Side-chain changes in a helical minibinder against a dioxygenase beta subunit

The starting design is a 69-residue minibinder that lays its first and third helices against a mostly helical patch on the beta subunit of a bacterial aromatic-ring-hydroxylating dioxygenase. All structures and outcomes here are computed, so the verdicts reflect predicted interface quality and not measured affinity.

Target sequence: MTANSNATAAWDINASLDKSDVPTPQEDHVDLPDLGTVLGTGALDGNLLLRPEEQYELEQFYYAEAALLDAQRFTQWAELFTDDCVYWMPIRQTRLTGQLDAEFTDRSSMEMAFYDDDKSVLRLRAHKLESAYAWGENPPSRTRRSFTNIRALSRDGDELSTSLNFTFFRGSYDREEDWWVGKRDDVLRRVDGRWRIARRSIFLDQTVILSRNLSHMF

Starting design: NDLIEDLIEEFEELAEDFDERERAEFDRLYDAFIDAYRENRGNRRRLGRIVERYVDAFIDFLRRNRRRR

At one end of the interface, binder Leu3, Ile4, Arg44 and Leu47 gather around target Trp135. In the middle, binder Phe11, Leu14, Val55 and Ile59 meet target Leu124. At the other end, binder Arg66 pairs with target Asp118. Each trial alters the binder and is compared with the best design so far, the incumbent.

Trial 1 makes the change Val55Glu in the third helix, where the valine rests against target Leu124 and Lys128. The change is predicted to be severely harmful, and the starting design stays. No reliable binding arrangement emerges. Although a glutamate could in principle pair with the lysine, the likely problem is the cost of burying a charge beside the leucine.

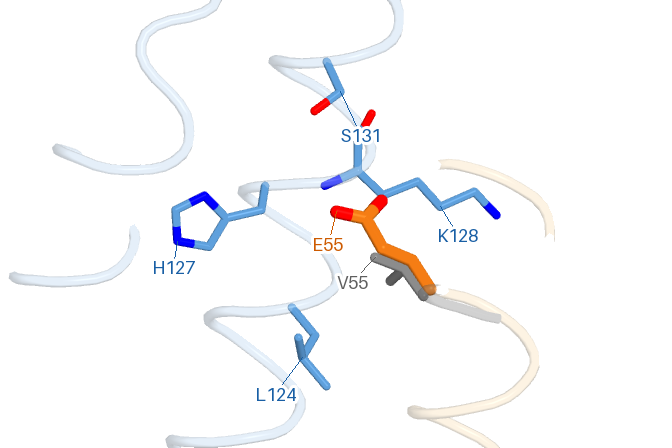
Val55Glu near target Leu124, His127, Lys128 and Ser131, with the old side chain in gray, the new one in orange and target residues in blue. Dashes in these pictures mark polar contacts in a single prediction; some don't hold up in repeat predictions, and the text doesn't count them.

Trial 2 tests Arg63Lys. The arginine hydrogen-bonds to the backbone of target Ala113 and lies close to the like-charged target Arg125. This change is predicted to be helpful and enters the incumbent. The lysine hydrogen-bonds to the backbone of target Asp116 and forms a salt bridge with Asp117, while remaining near Arg125. The new charge pairing plausibly outweighs the packing lost between binder Leu14 and target Ser120 and between binder Arg66 and target Asp118.

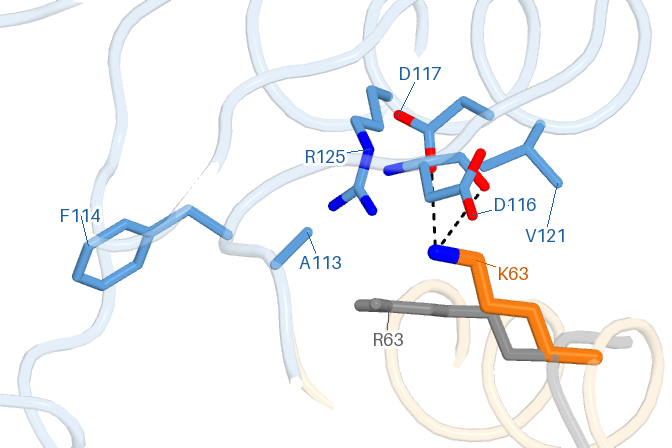
Arg63Lys with target Ala113, Asp116, Asp117 and Arg125.

Trial 3 combines Glu10Val/Arg44Leu/Gly48Ala. Glu10 lies against target Arg123 and His127, Arg44 contacts target Trp135 and hydrogen-bonds to the backbone of Ala134, and Gly48 just reaches Trp135. The combination is predicted to be helpful, and all three changes are carried forward. Leu44 and Ala48 both sit against the tryptophan, Val10 brushes target Arg123, Leu124 and His127, and binder Glu13 gains a salt bridge with Arg123. A more nonpolar surround for the indole ring is a reasonable explanation, but no single change can be credited.

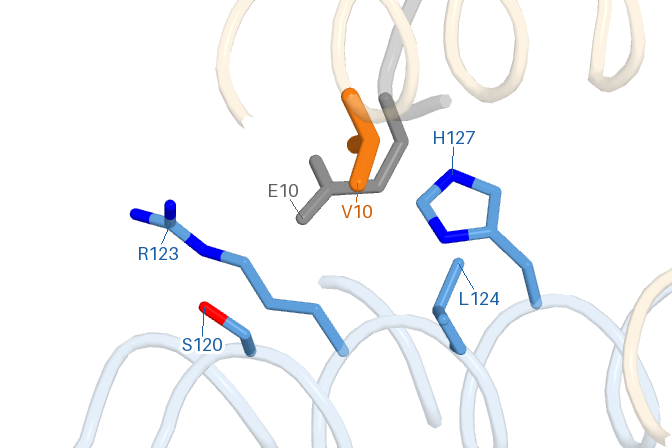
Glu10Val with target Ser120, Arg123, Leu124 and His127.

In trial 4, Leu3Tyr replaces a first-helix leucine that touches target Glu130 and Trp135. The substitution is predicted to be harmful, so Leu3 stays. The tyrosine keeps these partners and also reaches target Ala134, so the contacts do not explain the decline. The larger, stiffer side chain may simply fit less comfortably.

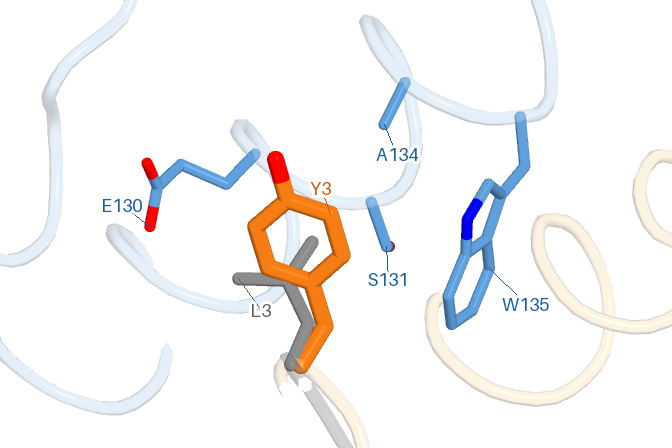
Leu3Tyr with target Glu130, Ser131, Ala134 and Trp135.

Trial 5 introduces Ala15Pro at a first-helix position with no consistent target contact. The proline is predicted to be harmless but brings no advantage and is not kept. It grazes target Ser120, and binder Val10 settles against target Leu124. Proline usually disrupts helices, so the tolerance may reflect a location toward the end of this one.

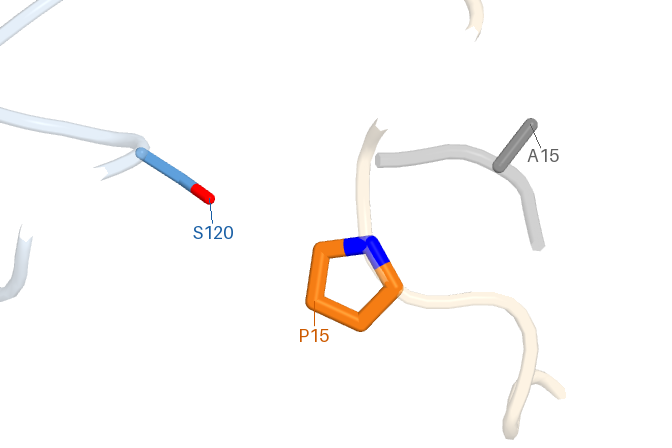
Ala15Pro near target Ser120, with the old binder superimposed on the new pose.

Trial 6, Leu14Ser, shortens a side chain that lies against target Ser120 and Leu124. The change is predicted to be harmless, and the incumbent stands. The serine only skims Ser120, while binder Val10 and Phe58 now press on Leu124. These neighbours may make up for the missing leucine.

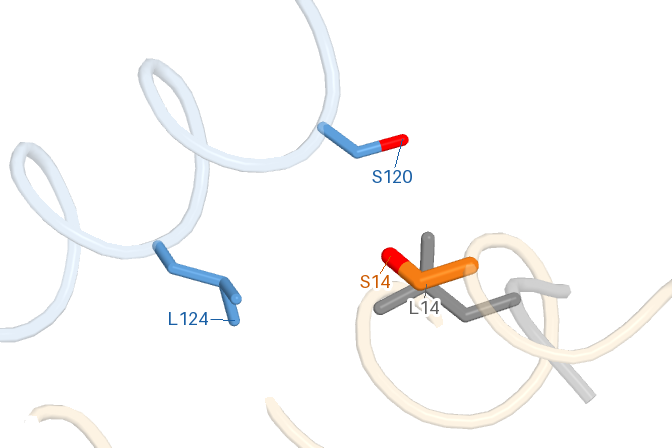
Leu14Ser with target Ser120 and Leu124.

Trial 7 makes the change Asp2Glu, at a residue with no lasting contact with the target. Predicted to be neutral, it is not adopted. The glutamate finds no partner either, as might be expected when the same charge is extended slightly outside the interface.

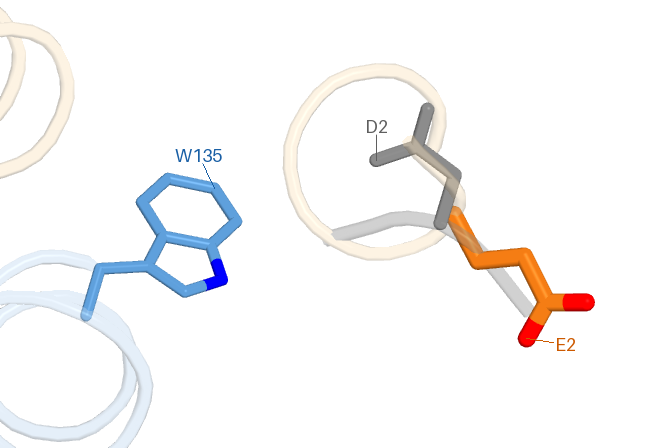
Asp2Glu with target Trp135.

Trial 8 groups Asp2Glu/Ile4Leu/Arg66Leu. Asp2 has no regular partner, Ile4 rests on target Trp135, and Arg66 forms a salt bridge with target Asp118. Together the changes are predicted to be harmful, and none is retained. Glu2 remains unengaged, Leu4 loses the tryptophan, and Leu66 only brushes the aspartate. Binder Leu3 gains contact with target Ser131, while binder Lys63 loses contact with target Val121. Since Asp2Glu is neutral alone, the lost packing at position 4 and the lost salt bridge at position 66 are the likelier causes, though they cannot be separated.

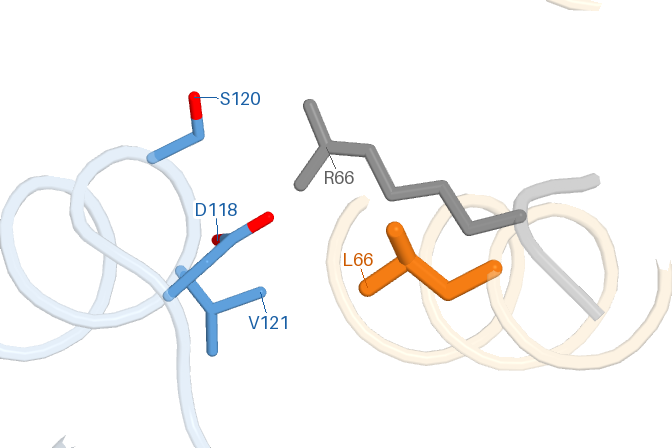
Arg66Leu with target Asp118, Ser120 and Val121.

Trial 9 tests Arg45Val, replacing a third-helix arginine that forms a salt bridge with target Glu137. The exchange is predicted to be harmless, with no gain, and Arg45 remains. The valine makes only glancing contact with target Trp135. A salt bridge at the rim, where water competes for both charges, may be worth little.

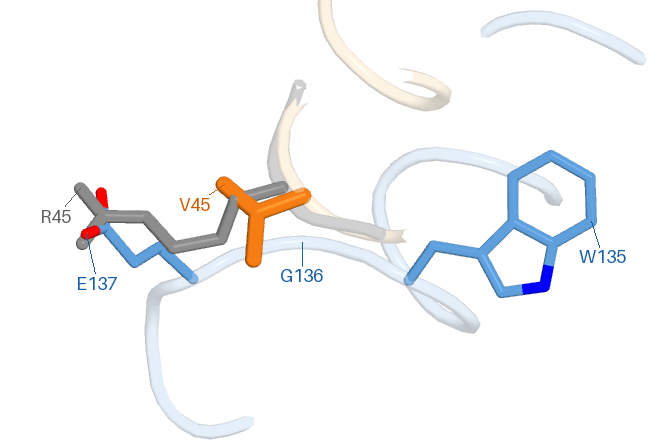
Arg45Val with target Trp135, Gly136 and Glu137.

In trial 10, Asp6Ser alters a first-helix residue lying against target His127. This substitution is predicted to be helpful and joins the incumbent. The serine keeps that contact and adds a hydrogen bond to the histidine, while binder Leu3 comes to rest on target Ser131. A small, neutral hydroxyl probably suits the imidazole ring here and is less costly to shield from water than a carboxylate.

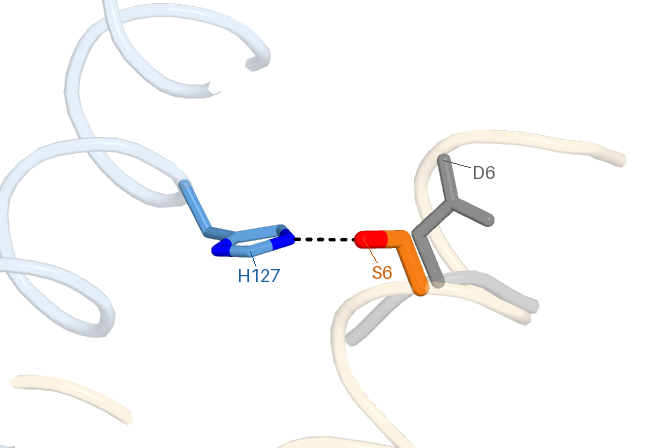
Asp6Ser with target His127.

Trial 11 places Ala24Arg in the second helix, where the alanine makes no sustained contact with the target. The change is predicted to be harmless and is left out. The arginine is equally unengaged, consistent with a position too far from the target to matter.

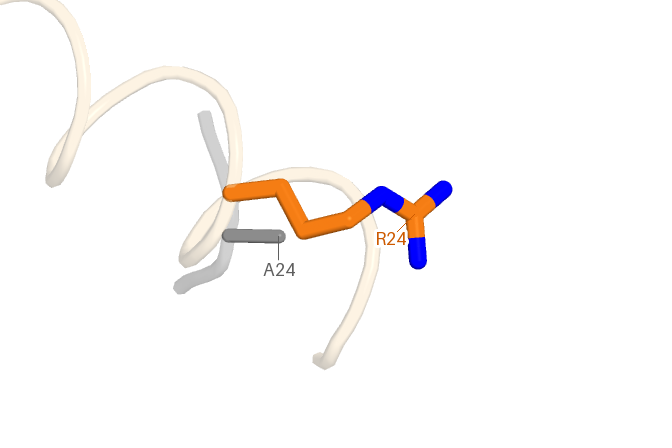
Ala24Arg, with no target residue close enough to be drawn.

Trial 12 makes the change Ile59Asp. The isoleucine nestles against target Val121, Leu124 and Arg125. The aspartate is predicted to be very harmful, and the incumbent is kept. The binder takes up a different pose, in which Asp59 has no stable contact with the target. As at position 55, a carboxylate seems unable to replace a branched hydrocarbon on this nonpolar patch, even with a positive target residue nearby.

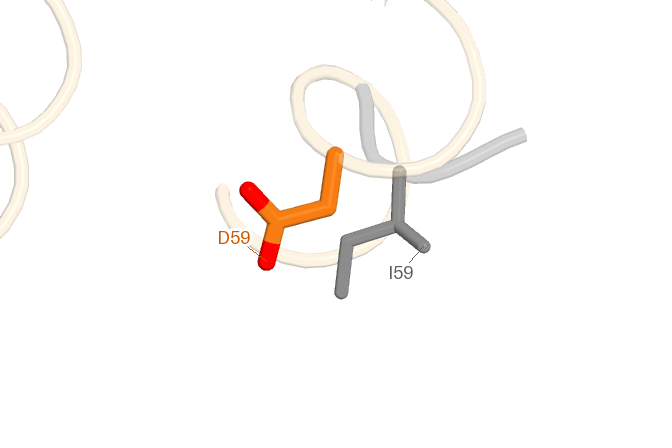
Ile59Asp, with the old binder superimposed on the new pose and no target residue close enough to be drawn.

Trial 13, Asp17Gly, removes a first-helix side chain that has no persistent target partner. Its predicted effect is neutral, and Asp17 is retained. The glycine also stays clear of the target, and any added backbone flexibility apparently matters little to the interface.

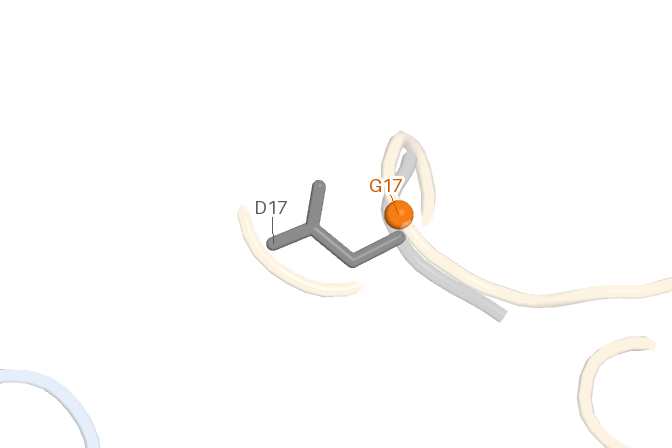
Asp17Gly, with no target residue near enough to be shown.

Trial 14 returns to Arg45Val, now in the incumbent carrying Ser6, where the arginine only skims target Trp135 and Gly136. The change is again predicted to be harmless and is not taken up. The valine touches the same residues just as lightly. The absence of the earlier Glu137 salt bridge even with arginine present supports the view that this pairing is incidental.

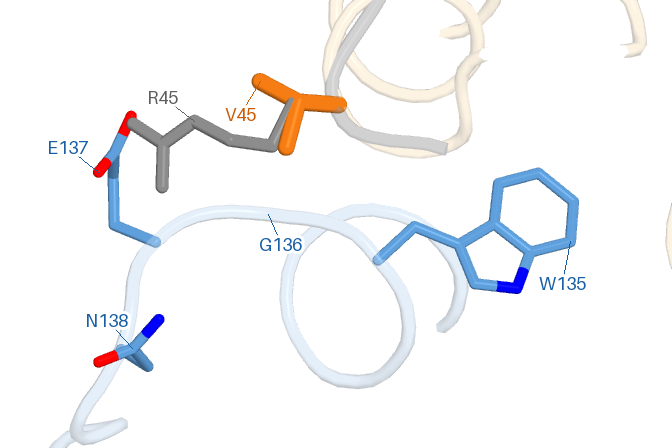
Arg45Val with target Trp135, Gly136, Glu137 and Asn138.

Trial 15 tests Leu62Tyr, at a third-helix leucine that leans on target Val121. The tyrosine is predicted to be harmless, without improving on the incumbent, so Leu62 stays. It contacts target Asp118, Ser120 and Val121 and hydrogen-bonds to Asp118, while binder Leu14 loses its contact with Ser120. The gains and the loss may roughly cancel.

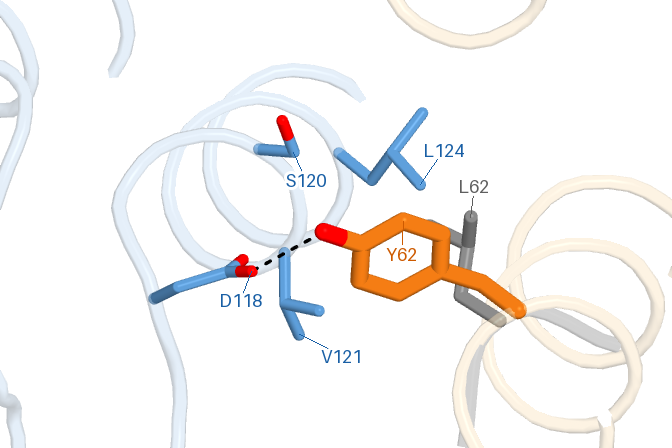
Leu62Tyr with target Asp118, Ser120, Val121 and Leu124.

Trial 16 combines Glu13Phe/Phe58Tyr/Leu62Phe. Glu13 forms a salt bridge with target Arg123, Phe58 lightly touches target Leu124, and Leu62 rests on target Val121. The set is predicted to be harmful and is discarded. Phe13 gives up the salt bridge and merely grazes target Ser120, Tyr58 still only brushes Leu124, and Phe62 lies against target Asp118 and Val121. Binder Leu14 gains contact with Leu124. The lost charge pair is a plausible cause, particularly as an aromatic ring is tolerated at position 62 in trial 15, but none of these changes is tested alone.

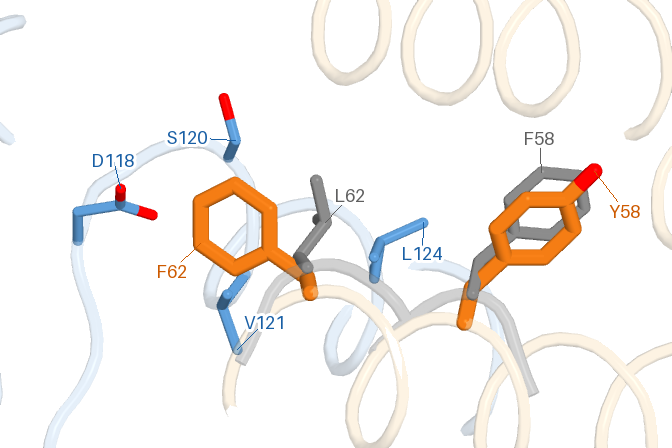
Leu62Phe and Phe58Tyr with target Asp118, Ser120, Val121 and Leu124.

The best design overall is the one from trial 10, carrying Asp6Ser/Glu10Val/Arg44Leu/Gly48Ala/Arg63Lys. Its interface is predicted with confidence and ranks far above that of the starting design.

Final design: NDLIESLIEVFEELAEDFDERERAEFDRLYDAFIDAYRENRGNLRRLARIVERYVDAFIDFLKRNRRRR

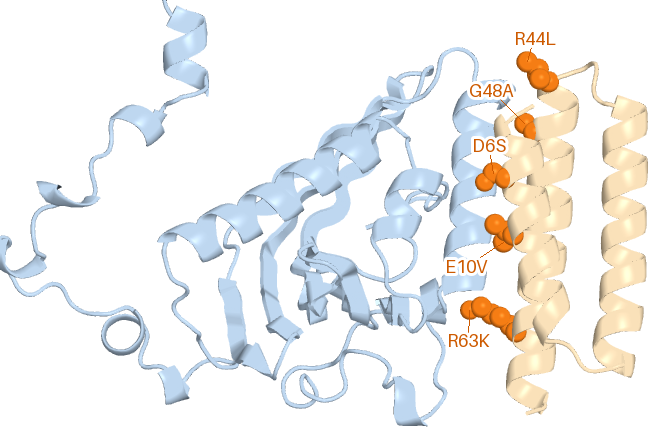
The whole final complex, with the target in pale blue, the binder in pale orange and side chains that differ from the start as orange spheres.

Against this target, the predictions favor a nonpolar centre, with binder Val55 and Ile59 covering target Leu124 and its neighbours Val121, Arg125 and Lys128. They also favor aliphatic side chains around target Trp135, supplied by binder Leu3, Ile4, Leu44, Leu47 and Ala48, although the last three are not tested individually. Target His127 is best served, among the residues tried, by a small hydrogen-bonding serine at binder position 6.

Around this centre, the favored design matches the target's charges. Binder Lys63 pairs with target Asp117, Arg66 with Asp118, Glu13 with Arg123 and Asp56 with Lys128, with only the lysine supported by a single-change trial. Binder positions 2, 14, 15, 17, 24, 45 and 62 accept the individual substitutions tried, without predicted gain. The predictions argue most strongly against acidic residues at positions 55 and 59. They also disfavor tyrosine at position 3 and, less conclusively, combinations that give up the Trp135 contact at position 4 or the salt bridges at positions 13 and 66.